Sequence edits in a nanobody designed against TRM112-like protein

The target is the eukaryotic multifunctional methyltransferase subunit TRM112-like protein.

Target sequence: MKLLTHNFLTSKCLKGVVTGYPLKLVVNEMNQTQVDFNPDFIKRILPKMEYDALRETATTVGVELPVQKDETGNEDFLRQLHHALLEIEIVNGDLICPETGRKFPIKDGIPNMLCNEDEV

Starting nanobody (VHH), numbered sequentially rather than by an antibody scheme: QVQLQESGGGLVQAGGSLRLSCAASGQIAIILAMGWFRQAPGKEREFVALIKGGGGRTYYADSVQGRFTISRDNAETTVYLQMNSLKPEDTAVYYCAAEVLDSLDGSDPEWYWGQGTQVTVSS

A model of the two together, with the target as the first chain:
Amino acid sequence: MKLLTHNFLTSKCLKGVVTGYPLKLVVNEMNQTQVDFNPDFIKRILPKMEYDALRETATTVGVELPVQKDETGNEDFLRQLHHALLEIEIVNGDLICPETGRKFPIKDGIPNMLCNEDEV
Amino acid sequence: QVQLQESGGGLVQAGGSLRLSCAASGQIAIILAMGWFRQAPGKEREFVALIKGGGGRTYYADSVQGRFTISRDNAETTVYLQMNSLKPEDTAVYYCAAEVLDSLDGSDPEWYWGQGTQVTVSS
Repeated sequence: MKLLTHNFLTSKCLKGVVTGYPLKLVVNEMNQTQVDFNPDFIKRILPKMEYDALRETATTVGVELPVQKDETGNEDFLRQLHHALLEIEIVNGDLICPETGRKFPIKDGIPNMLCNEDEV
Repeated sequence: QVQLQESGGGLVQAGGSLRLSCAASGQIAIILAMGWFRQAPGKEREFVALIKGGGGRTYYADSVQGRFTISRDNAETTVYLQMNSLKPEDTAVYYCAAEVLDSLDGSDPEWYWGQGTQVTVSS
């Protein structure tokens, strides 16, 4: 799982959950890979994301992002985002509902976000 | 390619309720937003409701605020529109829309549209 994907996941499928976002991340295994830098993609996706949620979650994987997002197209900032969003792979871990503590496992890079019938 | 399939439209008396569903399928990496738009005969397509992927924040047109509720099933790529206290002026074709990133390879997000479902509210 990449942090770009994490930014768009919620636990709102759970019965009675109002604020199922951001999901808490527990990392059991992660990899880093190089991904070709595409600044235009990063510029396009940045306004569609929840930046504060990304910054908070990035600390879990050892990445420090600036407190304020930089919308001026600064290359150093865009490279930091690129690294955080795309170059870290969560291989095994958990995603945890911030309200109920319900765990959604990450296995082989794939989060299982399925809710049981009795939970919805 | 992404496909959106609406269901749940029909004929209802004023004051009644309907629930619309829209299922997204195909090549989907991330759904950035899902929502509903509507078009009455001889009018422009207008915004009804939107739910963002990140944080799940919802947005409503003033004309439906307090009467309509948008929701989403995260385990499935499905969005719902619960329509209560329906009025004759809600009569329209309702279109599902989704903003989708189909891969993480740097492709642009794109908007996809369903075929529409007819909602008719009789007085």

All structures and binding outcomes here are computational predictions, and none comes from an assay.

Variant 1. With L104N+G106T in place, the binder is predicted to bind far worse than the baseline, the best design so far, which at this point is the starting sequence. Both positions lie in CDR3, where L104 packs against target K2 and G106 grazes target N38, F41 and R44. The variant has no reliable modelled pose, so its new contacts are unknown. Asparagine gives up a nonpolar surface suited to the lysine's aliphatic stem, and threonine restricts a flexible backbone position, so either could contribute.

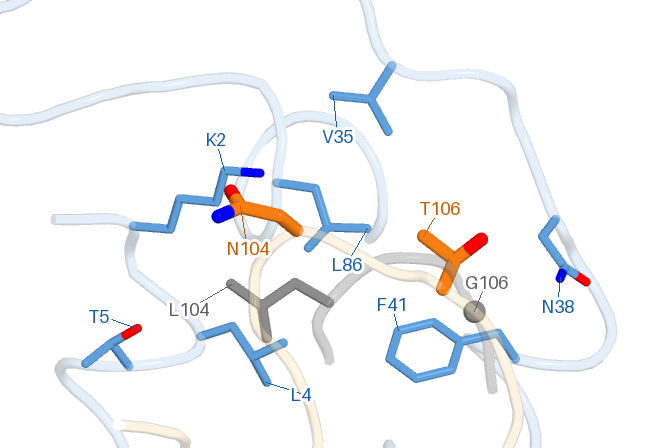
G106T and L104N near target K2, N38 and F41, with old side chains in gray, new ones in orange and target residues in blue. Dashes in these pictures mark polar contacts in a single prediction; the text goes by what most predictions agree on, which may be fewer bonds.

Variant 2. The predicted interface for G54L+E99G is far worse than that of the baseline. G54 in CDR2 sits lightly against target N7, F8, Y21 and E50, while E99 in CDR3 packs on target K48 and forms a salt bridge with it. No dependable pose emerges. Glycine cannot supply that charge pair, and leucine may be too large for the space at 54.

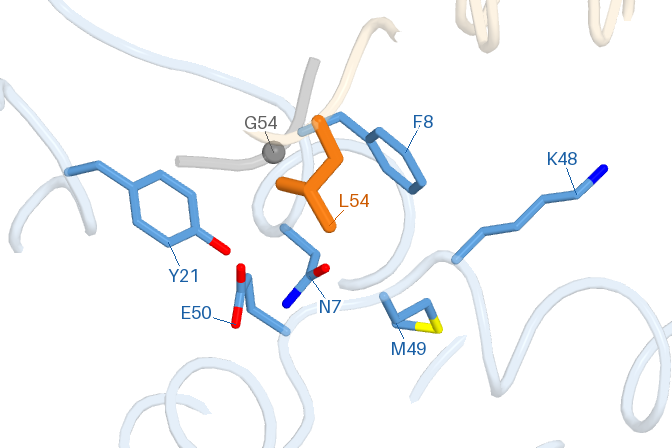
G54L with target N7, F8, Y21 and E50.

Variant 3. The binding prediction for L32M+D108E is a large loss. In the baseline, L32 in CDR1 rests on the helical target residues F8 and I45, and D108 in CDR3 packs against target R44 and pairs with its charge. The edits preserve nonpolar character and negative charge respectively, yet the complex cannot be modelled with confidence. Both lengthen the side chain, which suggests that at least one site is sensitive to shape or reach.

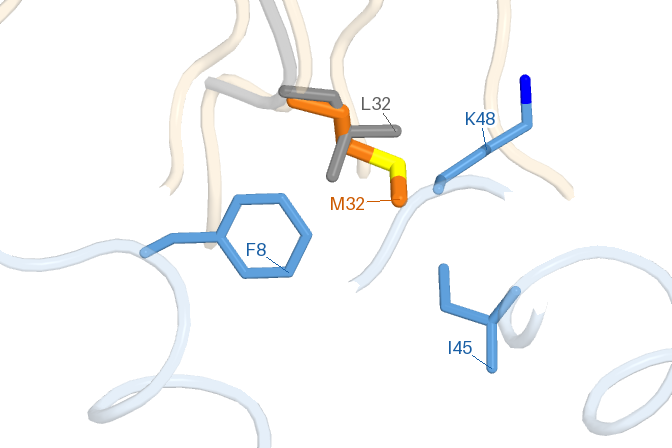
L32M with target F8, I45 and K48.

Variant 4. With G53R+G55L in CDR2, the binder is expected to bind the target far worse. G53 only brushes target F8 and T10, and the backbone of G55 donates or accepts a hydrogen bond with target K12. The variant's placement is uncertain. Two large side chains enter a glycine-rich loop, where they could crowd the target or alter the turn, and the arginine adds positive charge near a target loop that carries K12.

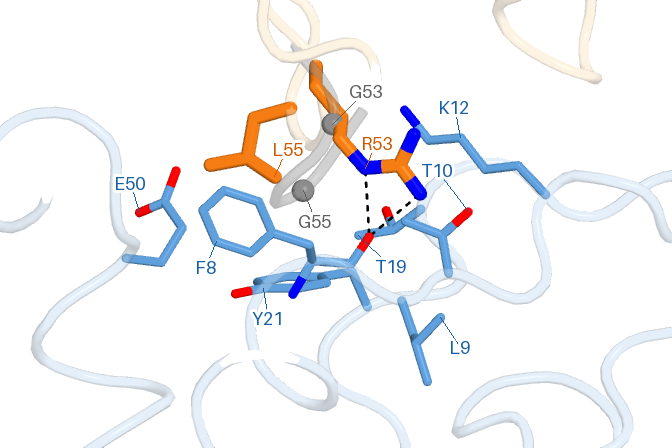
G55L and G53R with target F8, T10, K12, Y21 and E50.

Variant 5. The modelled interface for I30L+D108N is much poorer than the baseline's. I30 in CDR1 lies against target L4, T5 and F8 along one helix, and D108 holds the salt bridge to target R44. No trustworthy pose is obtained. Leucine moves the branch point of the side chain at 30, and asparagine removes the charge at 108, but their effects cannot be separated.

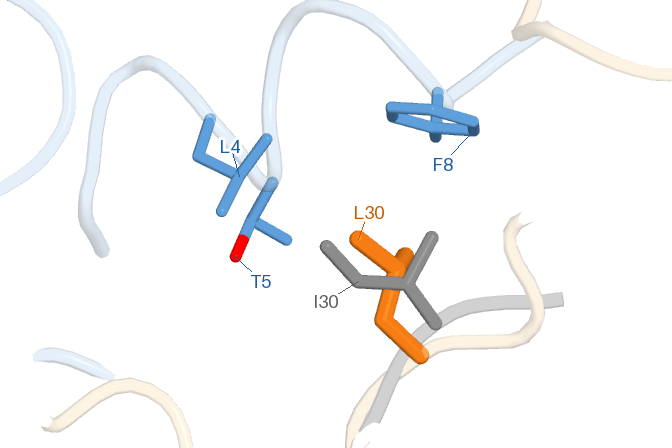
I30L with target L4, T5 and F8.

Variant 6. The predicted result for L32N+G53F is a large loss of binding, with no well-defined pose. Asparagine puts a polar amide where L32 covers the nonpolar target residues F8 and I45. Phenylalanine adds a ring where G53 makes only glancing contact with target F8 and T10. A poor chemical match at 32 and crowding at 53 are both plausible causes.

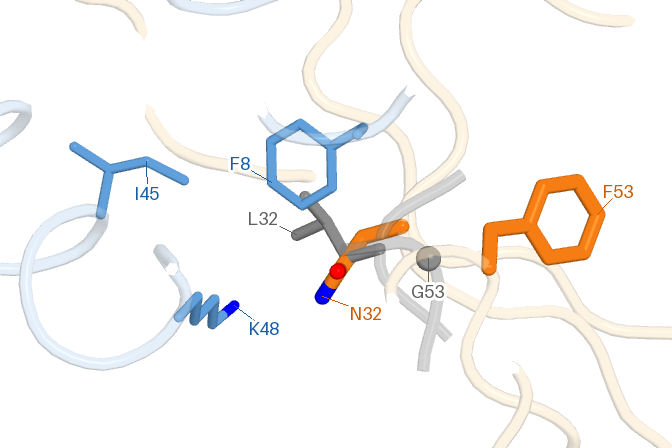
L32N and G53F with target F8, I45 and K48.

Variant 7. With G54A+G55L in place, the binder is predicted to bind better, and this variant becomes the baseline. A54 packs on target F8 and Y21, which glycine only grazed. L55 trades the backbone hydrogen bond to target K12 for packing on target Y21 and E50. The pose shifts: binder L104 gains a backbone hydrogen bond to target K2, and binder P109 meets target F41. Framework N74 loses its hydrogen bonds to target T10, and D108 stops packing on target R44 but keeps the salt bridge. New nonpolar contact around the two target rings probably outweighs these losses, although neither edit is tested alone. Because G55L also appears in variant 4, that loss more likely reflects G53R or the absence of A54.

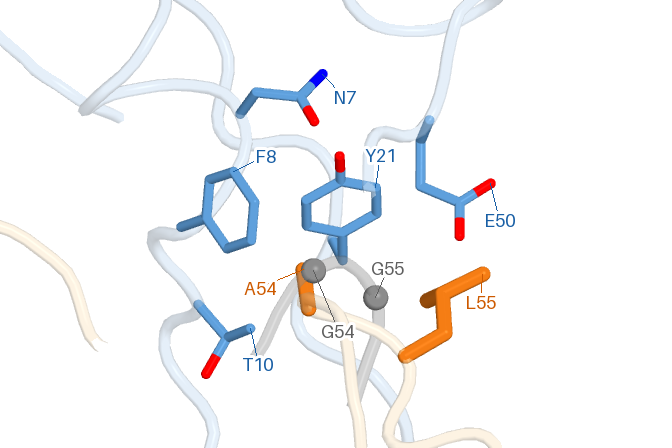
G54A and G55L with target N7, F8, T10, Y21 and E50.

Variant 8. The predicted interface for L32Y+L101A is worse than that of the new baseline. Y32 reaches target F8, I45 and K48, the same residues that L32 touches in the shifted pose. In CDR3, L101 packs on target F41, whereas A101 makes no lasting contact. Uncovering that ring is the more visible explanation, though tyrosine may also fit less well.

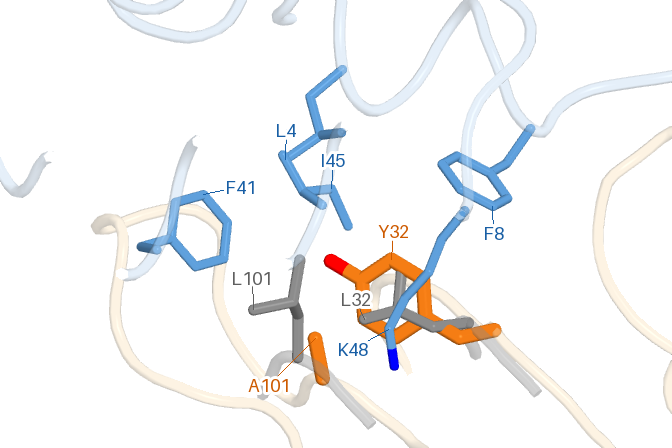
L32Y and L101A with target L4, F8, F41, I45 and K48.

Variant 9. The binding prediction for L101F+L104A is a loss. F101 keeps the contact with target F41 and extends to target L4 and L86. A104, however, loses both the packing and the backbone hydrogen bond that L104 makes with target K2, and binder G106 loses a backbone hydrogen bond to target N38. Since alanine retains the backbone groups, the missing bonds suggest that CDR3 sits differently, which either edit could cause.

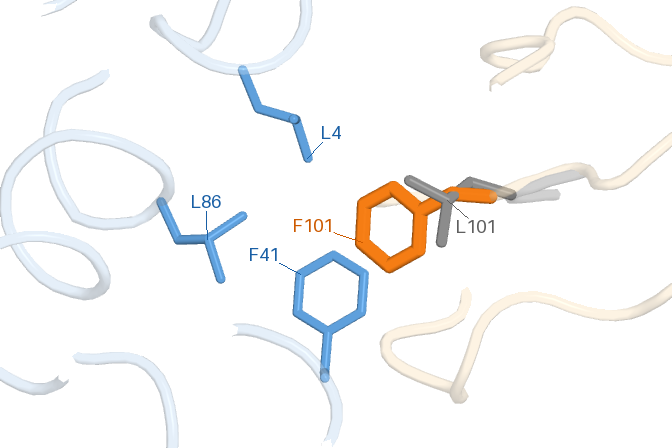
L101F with target L4, F41 and L86.

Variant 10. With L32I+S107M in place, the binder is expected to bind the target less well. I32 retains the leucine's contacts with target F8, I45 and K48. In CDR3, where S107 only skims target F41, M107 packs on target V35, F41 and L86. The backbone hydrogen bonds from binder L104 to target K2 and from binder G106 to target N38 both disappear. As in variant 9, added nonpolar contact seems not to compensate for a disturbed loop.

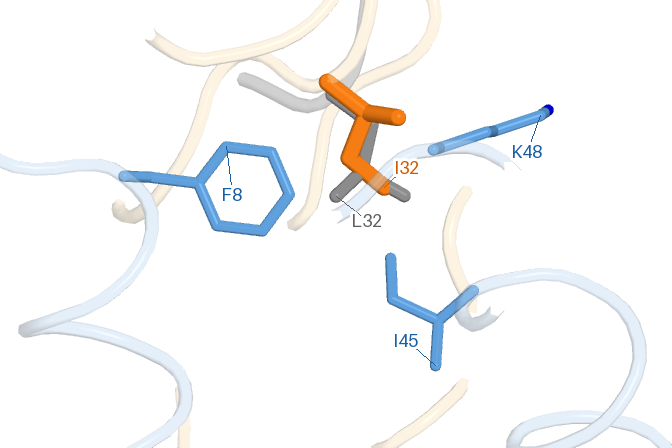
L32I with target F8, I45 and K48.

Variant 11. The modelled interface for E99W+D108N is poorer than the baseline's. W99 packs on target R44 and K48 but cannot keep the glutamate's salt bridge to K48. N108 exchanges the aspartate's hydrogen bond to target N38 and salt bridge to target R44 for a hydrogen bond to the backbone of target F41. Binder K52 also comes to rest against target K48. Losing both charge pairs on this basic helix is the likely cost.

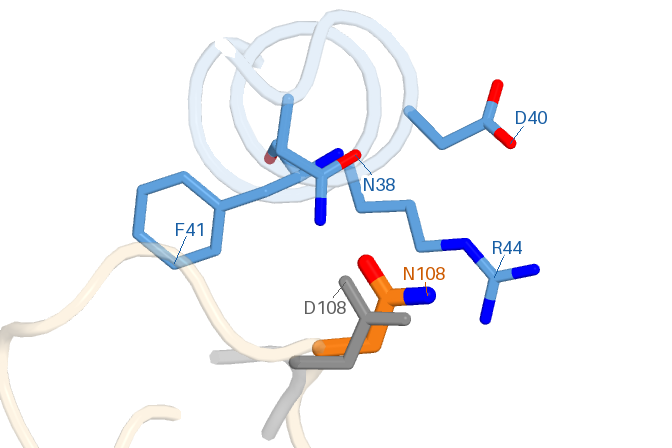
D108N with target N38, D40, F41 and R44.

Variant 12. The predicted result for L32S+L104F is a loss of binding. S32 still touches target F8 but no longer reaches target I45 or K48. F104 preserves both interactions with target K2 and adds packing on target L4 and L86. Binder L101 leaves target F41 for target F8 and I45, perhaps moving into space that L32 vacates. The smaller residue at 32 and this rearrangement may outweigh the new contacts at 104.

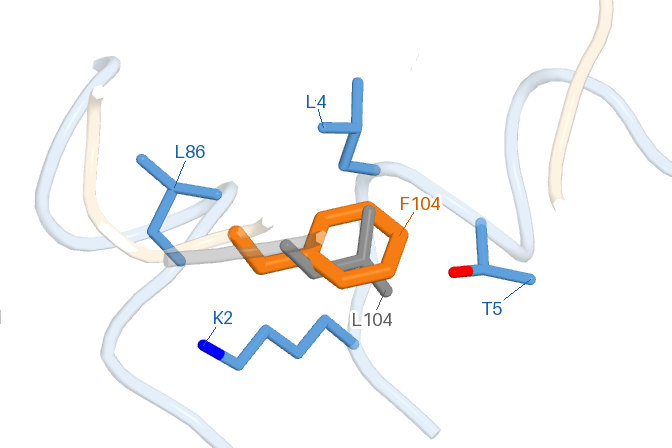
L104F with target K2, L4, T5 and L86.

Variant 13. With I30F+L32D in CDR1, the binder is predicted to bind far worse. In the baseline, I30 packs on target L4 and F8, and L32 on target F8, I45 and K48. The variant yields no credible pose. A carboxylate is poorly suited to the largely nonpolar site at 32, even with K48 nearby, and a ring at 30 may crowd the target helix.

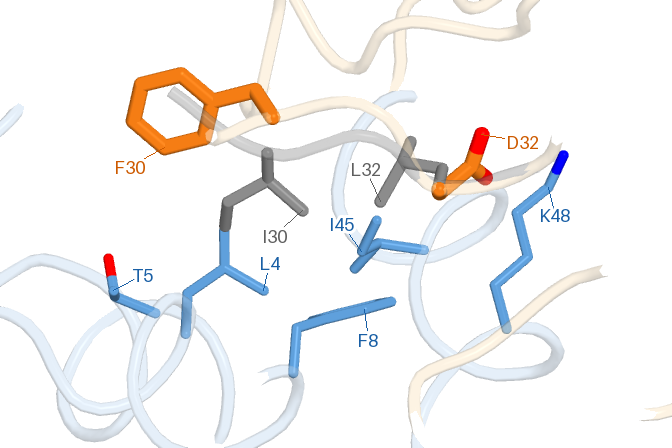
L32D and I30F, laid onto the baseline's pose, with target L4, T5, F8, I45 and K48.

Variant 14. The predicted interface for L32I+G53I is worse than that of the baseline. I32 keeps target F8 and K48 but loses I45, while I53 merely brushes target K12 instead of the F8 and K48 that glycine grazes. Binder A54 gains a backbone hydrogen bond to target K12, L101 reaches target L4, and P109 reaches target K48. However, binder I30 loses target L4, A54 loses target F8, and L101 loses target F41. I32 keeps all its partners in variant 10, so bulk at 53 is the likelier source of this rearrangement.

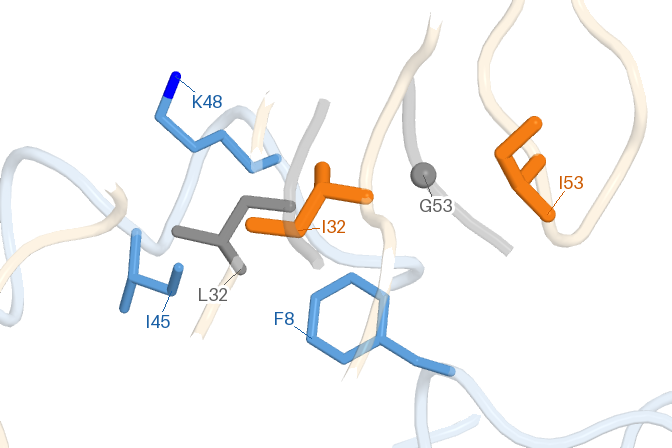
L32I and G53I with target F8, I45 and K48.

Variant 15. The binding prediction for L55F+D108E is a large loss, and the pose is unresolved. Phenylalanine may be too bulky or rigid where L55 lies on target Y21 and E50. Glutamate may misplace the carboxylate through which D108 engages target N38 and R44. D108E also features in the large loss of variant 3, which makes it a suspect, though it is never isolated.

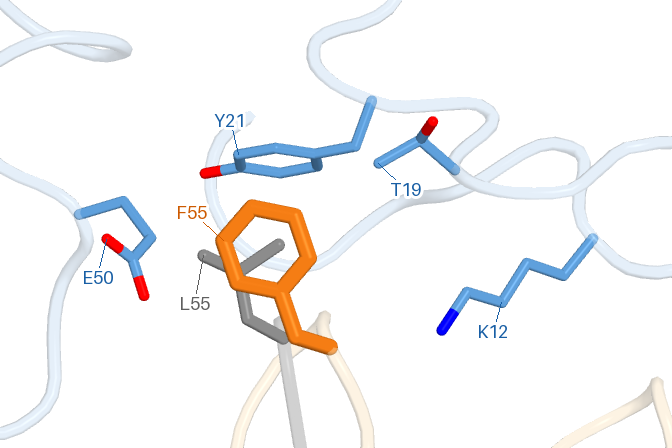
L55F with target K12, T19, Y21 and E50.

Variant 16. With R57Y+D102L in place, the binder is predicted to bind far better, and both edits are retained. In CDR2, Y57 replaces the arginine's salt bridge to target E50 with a hydrogen bond to the same residue. Position 102 in CDR3 makes no persistent target contact as either aspartate or leucine. The contacts do not explain so large a gain. The more rigid tyrosine might suit the site, or leucine might favor the bound shape of CDR3, but neither edit can be credited alone.

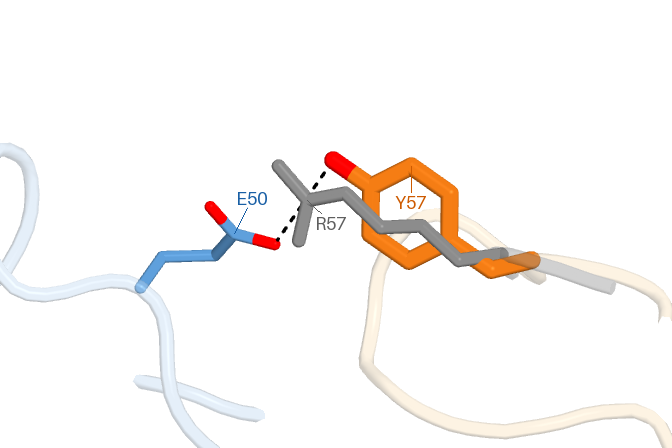
R57Y with target E50.

The best design overall is variant 16, which carries G54A+G55L+R57Y+D102L. Its interface is modelled with confidence, and its predicted binding is far better than that of the starting nanobody.

Final sequence: QVQLQESGGGLVQAGGSLRLSCAASGQIAIILAMGWFRQAPGKEREFVALIKGALGYTYYADSVQGRFTISRDNAETTVYLQMNSLKPEDTAVYYCAAEVLLSLDGSDPEWYWGQGTQVTVSS

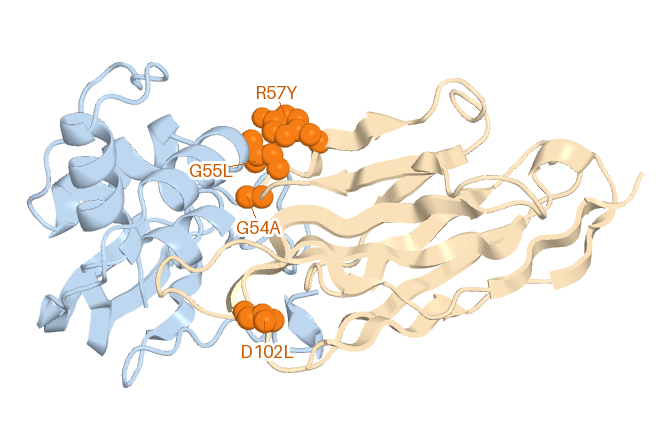
The final complex, with the target in pale blue, the binder in pale orange and the side chains that differ from the start as orange spheres.

The predictions favor a binder that covers the target's nonpolar helical residues with medium-sized aliphatic side chains. Binder I30 lies on target L4, T5 and F8, L32 on target F8 and I45, L101 and P109 on target F41, and L104 on target K2 and L4. In CDR2, the favored combination is glycine at 53, a small alanine at 54 against target F8 and Y21, and leucine at 55 against target Y21 and E50. Tyrosine at 57, hydrogen-bonded to target E50, is favored together with the noncontacting leucine at 102. Framework N74 adds packing on target K12 and C13.

The polar contacts favored by the models are salt bridges from binder E99 to target K48 and from binder D108 to target R44, together with backbone hydrogen bonds from binder L104 to target K2 and from binder G106 to target N38. Because edits are always tested in pairs, these preferences remain inferences. The predictions argue against replacing L32, adding bulk at 53, neutralizing either acid, lengthening D108, shrinking L101 or L104, and gaining nonpolar contact in CDR3 at the expense of its backbone hydrogen bonds.